# Side-chain changes in a minibinder against an ERCC1-like protein

The surface that this binder covers is a group of helices and adjoining loops toward the C-terminal end of its target, an ERCC1-like central domain-containing protein from Rhabditomorpha. The binder is a 90-residue minibinder with four strands and two helices. All structures and binding outcomes here come from computation, and none is measured.

Target sequence: MVGTGGEDDEDETTTTQFPSSSSAADSGVVGGGGSGALVVNRRRQEGNPVLKYVRNVRYEWGDIGPDFECGPTFGVVYLSFKYHKQHPEYVYTRINGKAENRYRNKVLLGYCNMEEPRHVLRELNMICFREAWSLVVVYTVEEAAEYIELFKTTQKKEITIKKKAIDDGGDSSMSDERRRNRETAIGFLTAARSITKTDADRLLFHFGTLQAVSTATETAISVCPGVGPIKAKNLHSFLHTIISPNE

Starting binder sequence: DDKDNIISLLMKRGDSTVLGSINRKTGIFTVFEMDEDGNILWKDKVNLNISPEELREIIREARRLARETGKPPSEVFLELLLPIARRARQ

This is the structural model for those sequences.
Amino acid sequence: MVGTGGEDDEDETTTTQFPSSSSAADSGVVGGGGSGALVVNRRRQEGNPVLKYVRNVRYEWGDIGPDFECGPTFGVVYLSFKYHKQHPEYVYTRINGKAENRYRNKVLLGYCNMEEPRHVLRELNMICFREAWSLVVVYTVEEAAEYIELFKTTQKKEITIKKKAIDDGGDSSMSDERRRNRETAIGFLTAARSITKTDADRLLFHFGTLQAVSTATETAISVCPGVGPIKAKNLHSFLHTIISPNE
Amino acid sequence: DDKDNIISLLMKRGDSTVLGSINRKTGIFTVFEMDEDGNILWKDKVNLNISPEELREIIREARRLARETGKPPSEVFLELLLPIARRARQ
């Protein structure tokens, strides 16, 4: 049985994310088991119109830090642009906590409900960059629900959907996102002297991730097939550059 | 080739890494955060709209602060560039 009440279906003020306290004792929630129903924050999300449009996944109420838990390590905070403009400090109370460190995927789902959003968008982008959150922007409550459901159905890995799916019209497959991410990593590595795209590709294949390359010793880099001692020295120096006074 | 003008920037952030590059000739700053699985959590590219001399001053400040704090210079430089990038986007 879905919890009753919370049929707020208009008023721009009620579309914002307000912290609220409410009695939580009843379970409107079936612990179905398995790897997870979508978990919805009982204290903050009761009455949110977004829930009217969550139709293709089951959800349950829970005591969680974010607003939605789309997987055991996938947290989503929902924030309207109008609320952020009125209370610019609030987002920090939701994303700066140590409790959020247990989430590998951290999304700020920004609901753009204002006509001139550019300043807020820039500010939220920068906040998310610094705090290690991904910003996804939506323009309708229905779109917000679609992203929440998408995150739930693909919970094994974060998908950076807002920047690509919106721009691409939704035609791209997930393999296209992985290819673009790999191209970004290749572009970074080829900034090092003598490192070609082929060298970068071999490095990413050998080490698996750019993070692993960035922590590898010069010797470990030189063992990569096709990457000799000179290229390894150049790459290691590039990755661990101490900014020289004599530039 | 423009590789001589590129300074790499790296900062660990828990299980993820923030990586960036700045072209000191053009002022173009590219930055992204990548998790341990190779997913890009976010990325940005912005022209800082600063002169090469201003960038040299920021580099000097980063070196000074790195010596004072014991932090890696690239991390300090990244920390100095982030507010400038935010201002440039506004």

Each mutant is compared with the template, meaning the best design so far. The starting binder is the first template, and every mutation is in the binder.

## Q90N

Problem: What happens when Q90N shortens the glutamine at the binder's C-terminus?

Solution: The modelled interaction stays about the same. The binder shifts its position, but neither amide makes a lasting contact with the target. The template is unchanged.

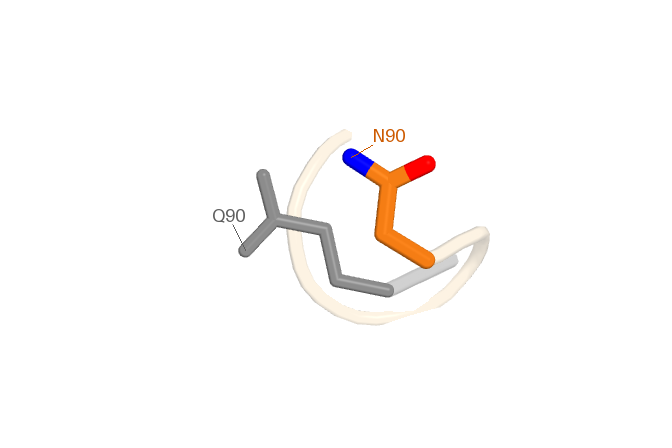
Q90N, with the old side chain in gray and the new one in orange; target residues, blue in close-ups, are too distant to appear here. Each close-up shows one of several predicted models, with close polar atoms joined by dashes; the text follows the consensus of the predictions, so the two can differ.

## D35I

Problem: D35I replaces an aspartate in the third strand with isoleucine. How does the mutant fare?

Solution: The modelled interaction gets weaker. D35 only grazes target Q211, yet the mutant cannot be placed reliably on the target. So light a contact does not explain the loss. The template keeps D35.

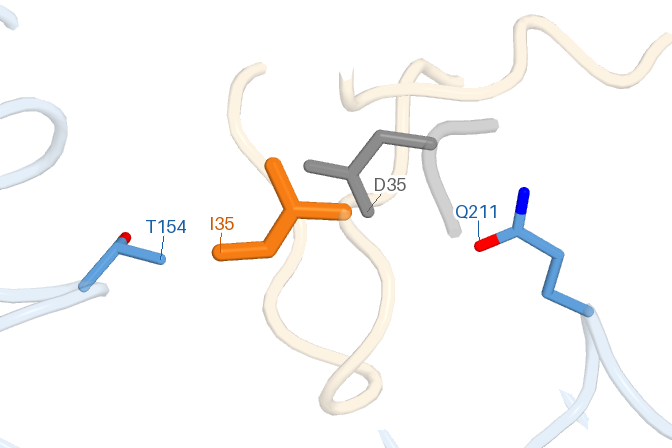
D35I beside target T154 and Q211.

## I40H

Problem: What does I40H, a histidine in place of a loop isoleucine, do?

Solution: It weakens the modelled interaction. I40 rests against target N181, whereas the histidine mutant has no dependable binding position. A polar ring may fit this spot less well than a branched hydrocarbon, and I40 stays.

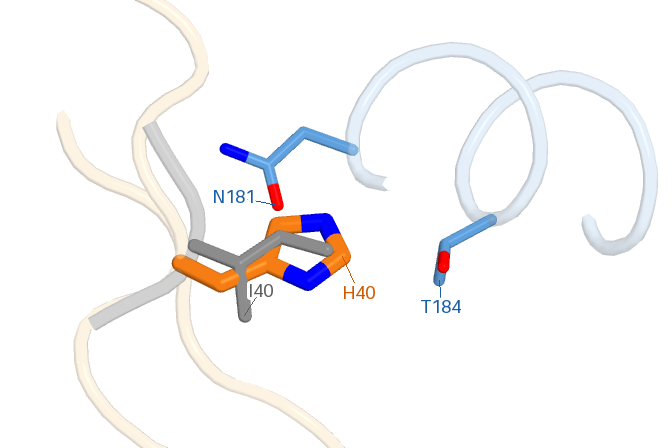
I40H with target N181 and T184.

## F32Y

Problem: F32Y adds a hydroxyl to an aromatic ring in the third strand. What follows?

Solution: The modelled interaction becomes weaker. F32 lies against target T184, F188 and L210, and with tyrosine the binder's placement becomes uncertain. This largely nonpolar patch probably lacks either room or a hydrogen-bond partner for the hydroxyl. F32 is retained.

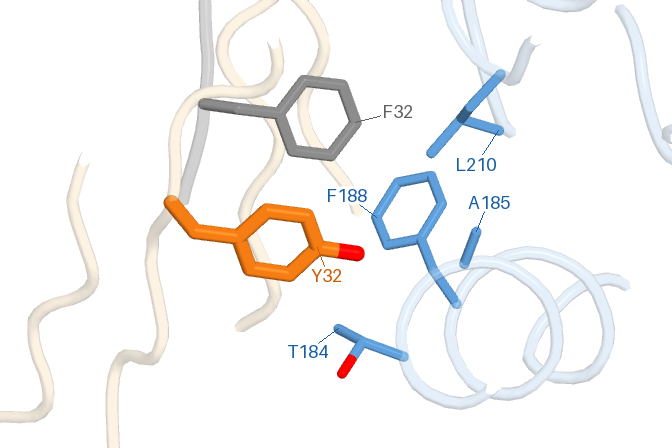
F32Y among target T184, A185, F188 and L210.

## R13K

Problem: Does R13K, which exchanges one positive side chain for another in the first strand, make a difference?

Solution: The modelled interaction is essentially unchanged. Although the binder moves, neither arginine nor lysine engages the target consistently. The template keeps R13.

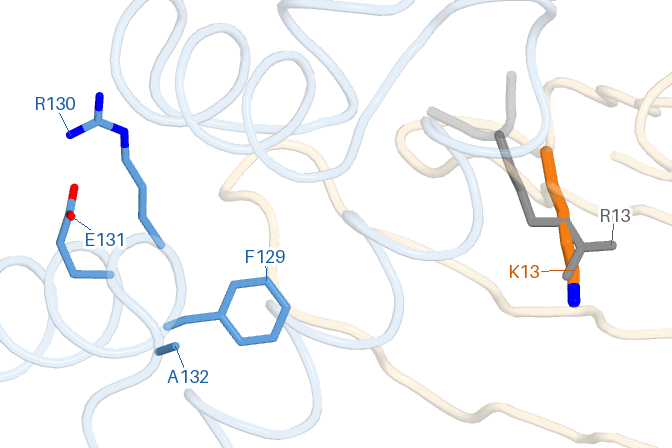
R13K near target F129, R130, E131 and A132.

## R24H

Problem: How does the design respond when R24H turns a loop arginine into histidine?

Solution: The strength of the modelled interaction holds about level. R24 forms a salt bridge with target E247, while H24 finds no regular partner. The binder shifts, and its I7 comes to rest on target I242. Either the salt bridge contributes little or the new packing offsets its loss. R24H is not carried forward.

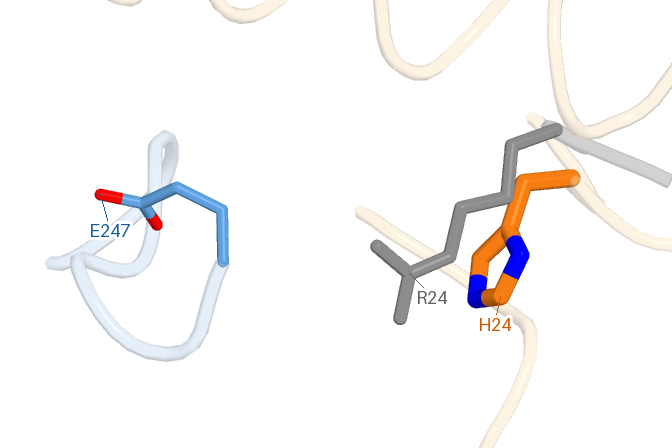
R24H and target E247.

## K3I

Problem: K3I puts isoleucine in place of lysine in the N-terminal loop. What is the effect?

Solution: The result is a weaker modelled interaction. K3 hydrogen-bonds to the backbone of target T190, A192 and I195 and leans on A191. Isoleucine's side chain cannot make those bonds and may be too short to find other contacts, which would explain why no reliable complex emerges. K3 stays.

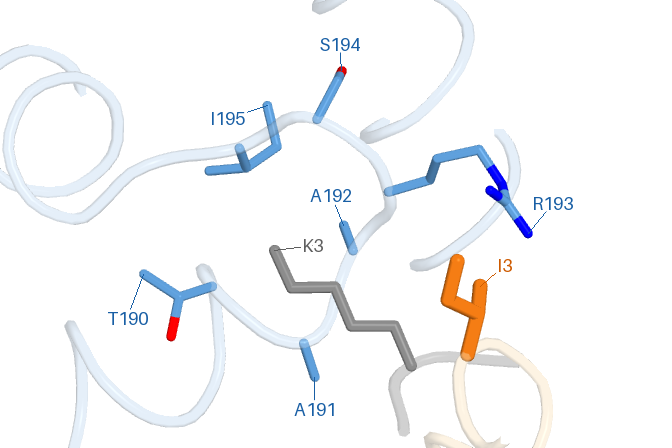
K3I beside the target stretch from T190 to I195.

## K3W

Problem: What if the same lysine becomes tryptophan, in K3W?

Solution: The modelled interaction is about as strong as the template's. The lysine's hydrogen bonds disappear, but the binder shifts and W3 lies against target R193. A broad ring against arginine plausibly compensates in a way that isoleucine cannot. With no clear gain, the template keeps K3.

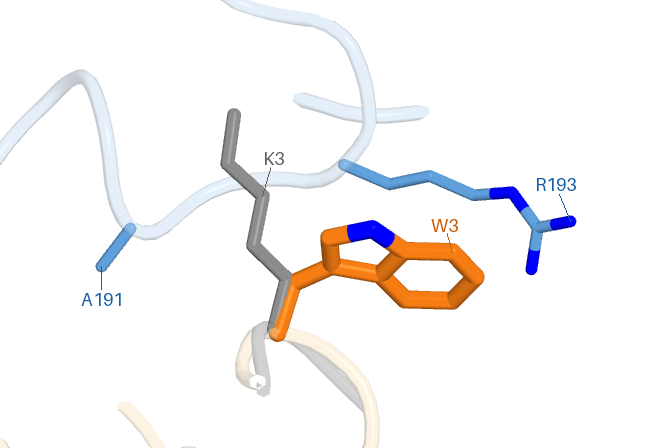
K3W with target A191 and R193.

## S8A

Problem: S8A removes the hydroxyl from a serine in the first strand. How does this mutant compare?

Solution: The modelled interaction gets much stronger. S8 touches target F238 and hydrogen-bonds to its backbone, while A8 keeps only the packing. The binder resettles, bringing its M11 against target F129 and its W42 against target N125. Binder F77 moves from target I243 to I242, and binder M34 loses a backbone hydrogen bond to target Q211.

A small nonpolar side chain probably suits the aromatic surface better, and releasing the serine's hydrogen bond may let the binder sit more favorably. The S8A mutant becomes the template.

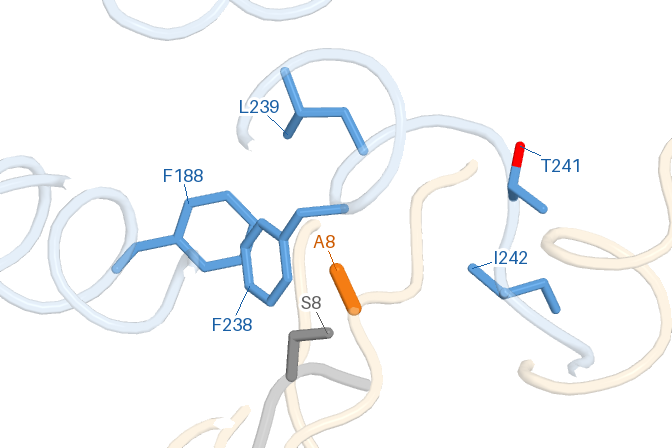
S8A with target F188, F238, L239, T241 and I242.

## E36Q

Problem: What comes of neutralizing a loop glutamate with E36Q?

Solution: Little changes in the strength of the modelled interaction. E36 brushes target T209 and Q211, and Q36 makes a backbone hydrogen bond to Q211. That bond apparently adds little, so the template still carries S8A alone.

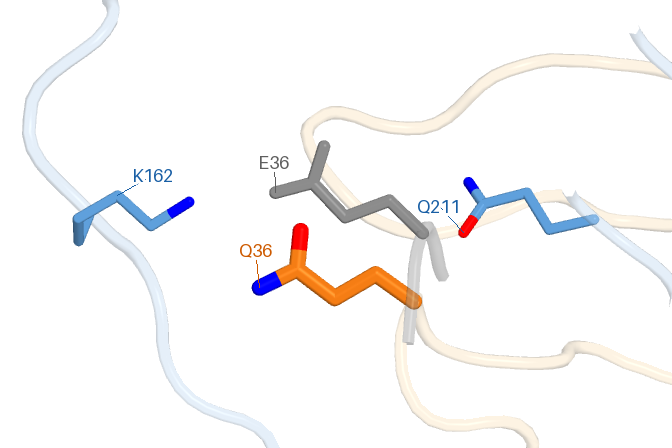
E36Q near target K162 and Q211.

## M34K

Problem: M34K swaps a methionine in the third strand for lysine. What does that do?

Solution: It makes the modelled interaction far weaker. M34 sits against target L210, and the lysine mutant has no convincing placement. Both side chains are long and flexible, so the likely cause is the cost of pressing a charge against a leucine. M34 remains.

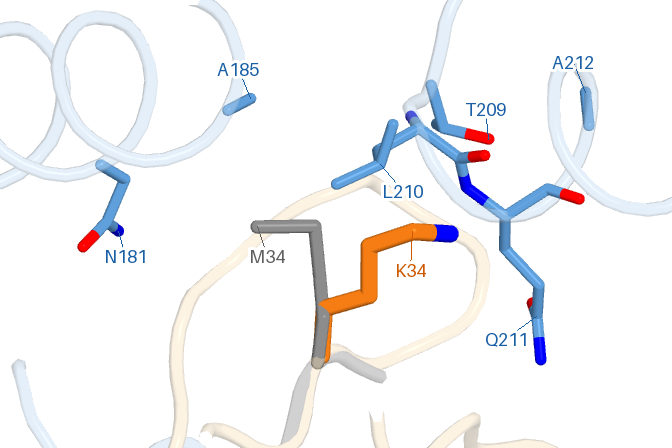
M34K with target N181, A185 and T209 through A212.

## L10R

Problem: How does L10R, arginine for leucine in the first strand, affect the design?

Solution: The modelled interaction weakens sharply. L10 packs against target L239, whereas R10 hydrogen-bonds to target H240 in a shifted complex. Binder M11 and V18 also leave target F129, and binder W42 leaves target N125. The new polar bond seems a poor trade for the lost packing, and the template keeps L10.

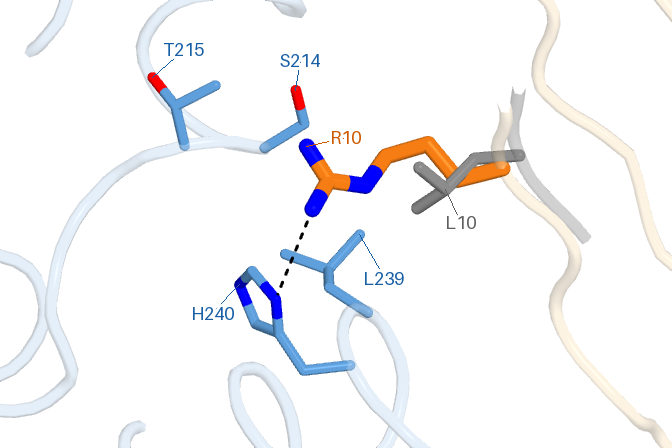
L10R among target S214, T215, L239 and H240.

## S74Y

Problem: S74Y enlarges a serine in the second helix to tyrosine. What is the result?

Solution: The modelled interaction gets weaker. S74 fits against target I242, but Y74 only skims I243. Binder P73 and F77 also lose I242, although F77 picks up target I243 and binder E36 gains a backbone hydrogen bond to target Q211. The large ring may keep the helix from lying close to I242. S74 stays.

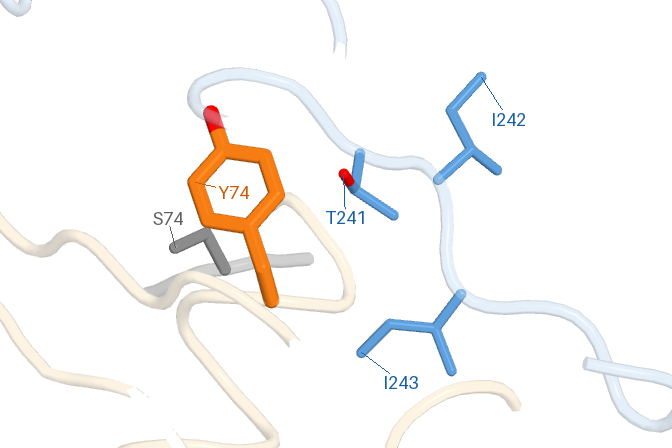
S74Y beside target T241, I242 and I243.

## A62M

Problem: What happens when A62M lengthens an alanine in the first helix to methionine?

Solution: The modelled interaction remains much as it was. A62 has no lasting target contact, and M62 reaches target I243. Meanwhile binder T17, R63 and P73 lose their packing against target Q211, I243 and I242, respectively. Gains and losses may cancel, and the mutation is not adopted.

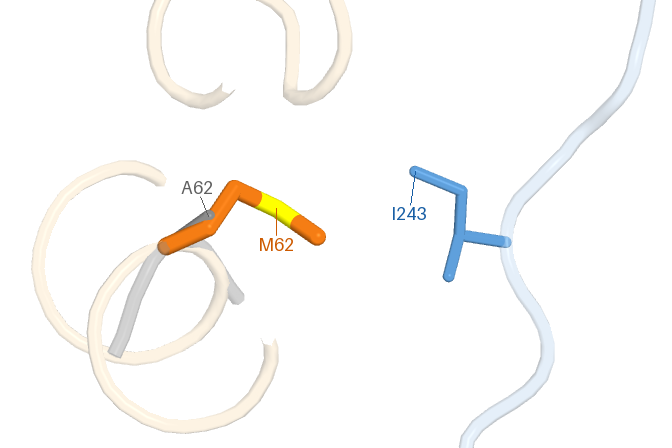
A62M and target I243.

## R86E

Problem: R86E reverses a charge in the second helix. How does the mutant do?

Solution: Its modelled interaction is weaker. R86 lies against target E131 and forms a salt bridge with it, while E86 holds no contact and may be repelled. The binder shifts, and its M11, V18 and W42 all come away from target F129. The template keeps R86.

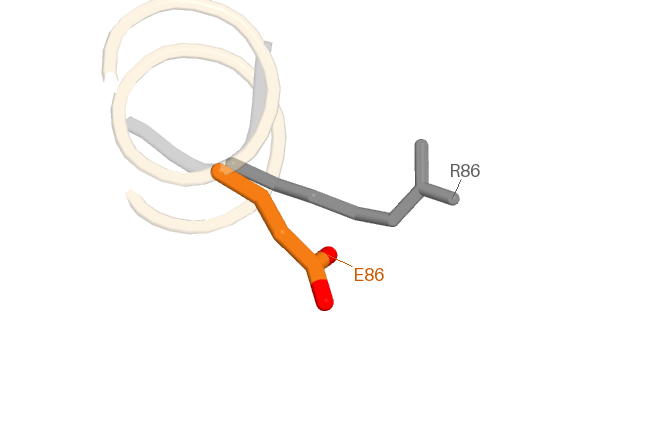
R86E, with no target residue near enough to be drawn.

## L19F

Problem: What is the effect of L19F, which trades a leucine in the second strand for phenylalanine?

Solution: The modelled interaction grows stronger. L19 touches target F188 and L210, and F19 keeps both while extending to Q211 and S214. Elsewhere, binder I6 gains target A191 and binder M11 loses target F129. The larger ring probably fills this partly hydrophobic space more completely. L19F joins S8A in the template.

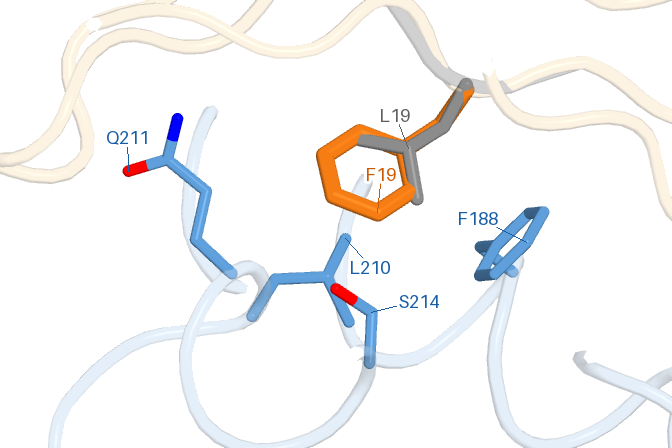
L19F among target F188, L210, Q211 and S214.

## F19N

Problem: F19N places asparagine at that same position. How does it compare?

Solution: The modelled interaction gets much weaker. Of the ring's partners, N19 retains only target F188. The binder slides, with its M34 meeting target N181 and A185 and its G38 making a backbone hydrogen bond to N181. Binder I6 and A8 lose target A191 and F188, respectively, and binder T17 loses its hydrogen bond to target Q211. The order of phenylalanine, leucine and asparagine suggests that this site rewards nonpolar bulk. F19 stays.

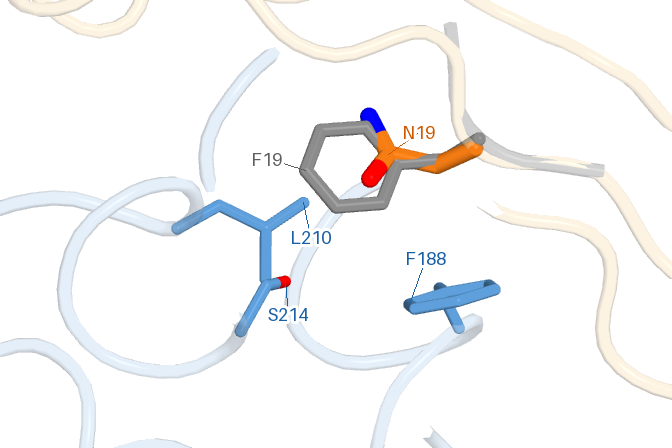
F19N with target F188, L210 and S214.

## S8A with L19F

The best design of the series carries S8A and L19F. Its modelled interaction is much stronger than the starting binder's, and its interface is predicted with confidence.

Final binder sequence: DDKDNIIALLMKRGDSTVFGSINRKTGIFTVFEMDEDGNILWKDKVNLNISPEELREIIREARRLARETGKPPSEVFLELLLPIARRARQ

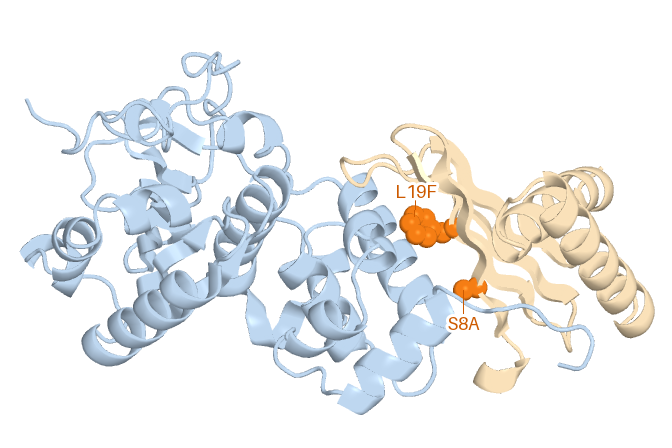
The whole final complex, with the target in pale blue, the binder in pale orange and the side chains from S8A and L19F as orange spheres.

The predictions favor a nonpolar sheet face laid over target F188, L210, F238 and L239. On the binder, that means a small alanine at position 8, phenylalanines at 19 and 32, leucine at 10 and methionine at 34. At each of these positions, the more polar or charged alternative gives a weaker modelled interaction, even where it makes a hydrogen bond.

Around this core, the predictions favor binder I40 against target N181, a small side chain at binder position 74, and D35 over isoleucine for reasons the contacts leave unclear. Binder position 3 accepts lysine for the target's backbone or tryptophan for target R193. Arginine is preferred to glutamate at binder position 86, although its salt bridge is not among the final design's contacts. The mutations tried at positions 13, 24, 36, 62 and 90 make little difference. The changes to avoid, according to the models, are isoleucine at position 3, a bulky ring at 74, a negative charge at 86 and, above all, polar or charged groups in the hydrophobic center of the interface.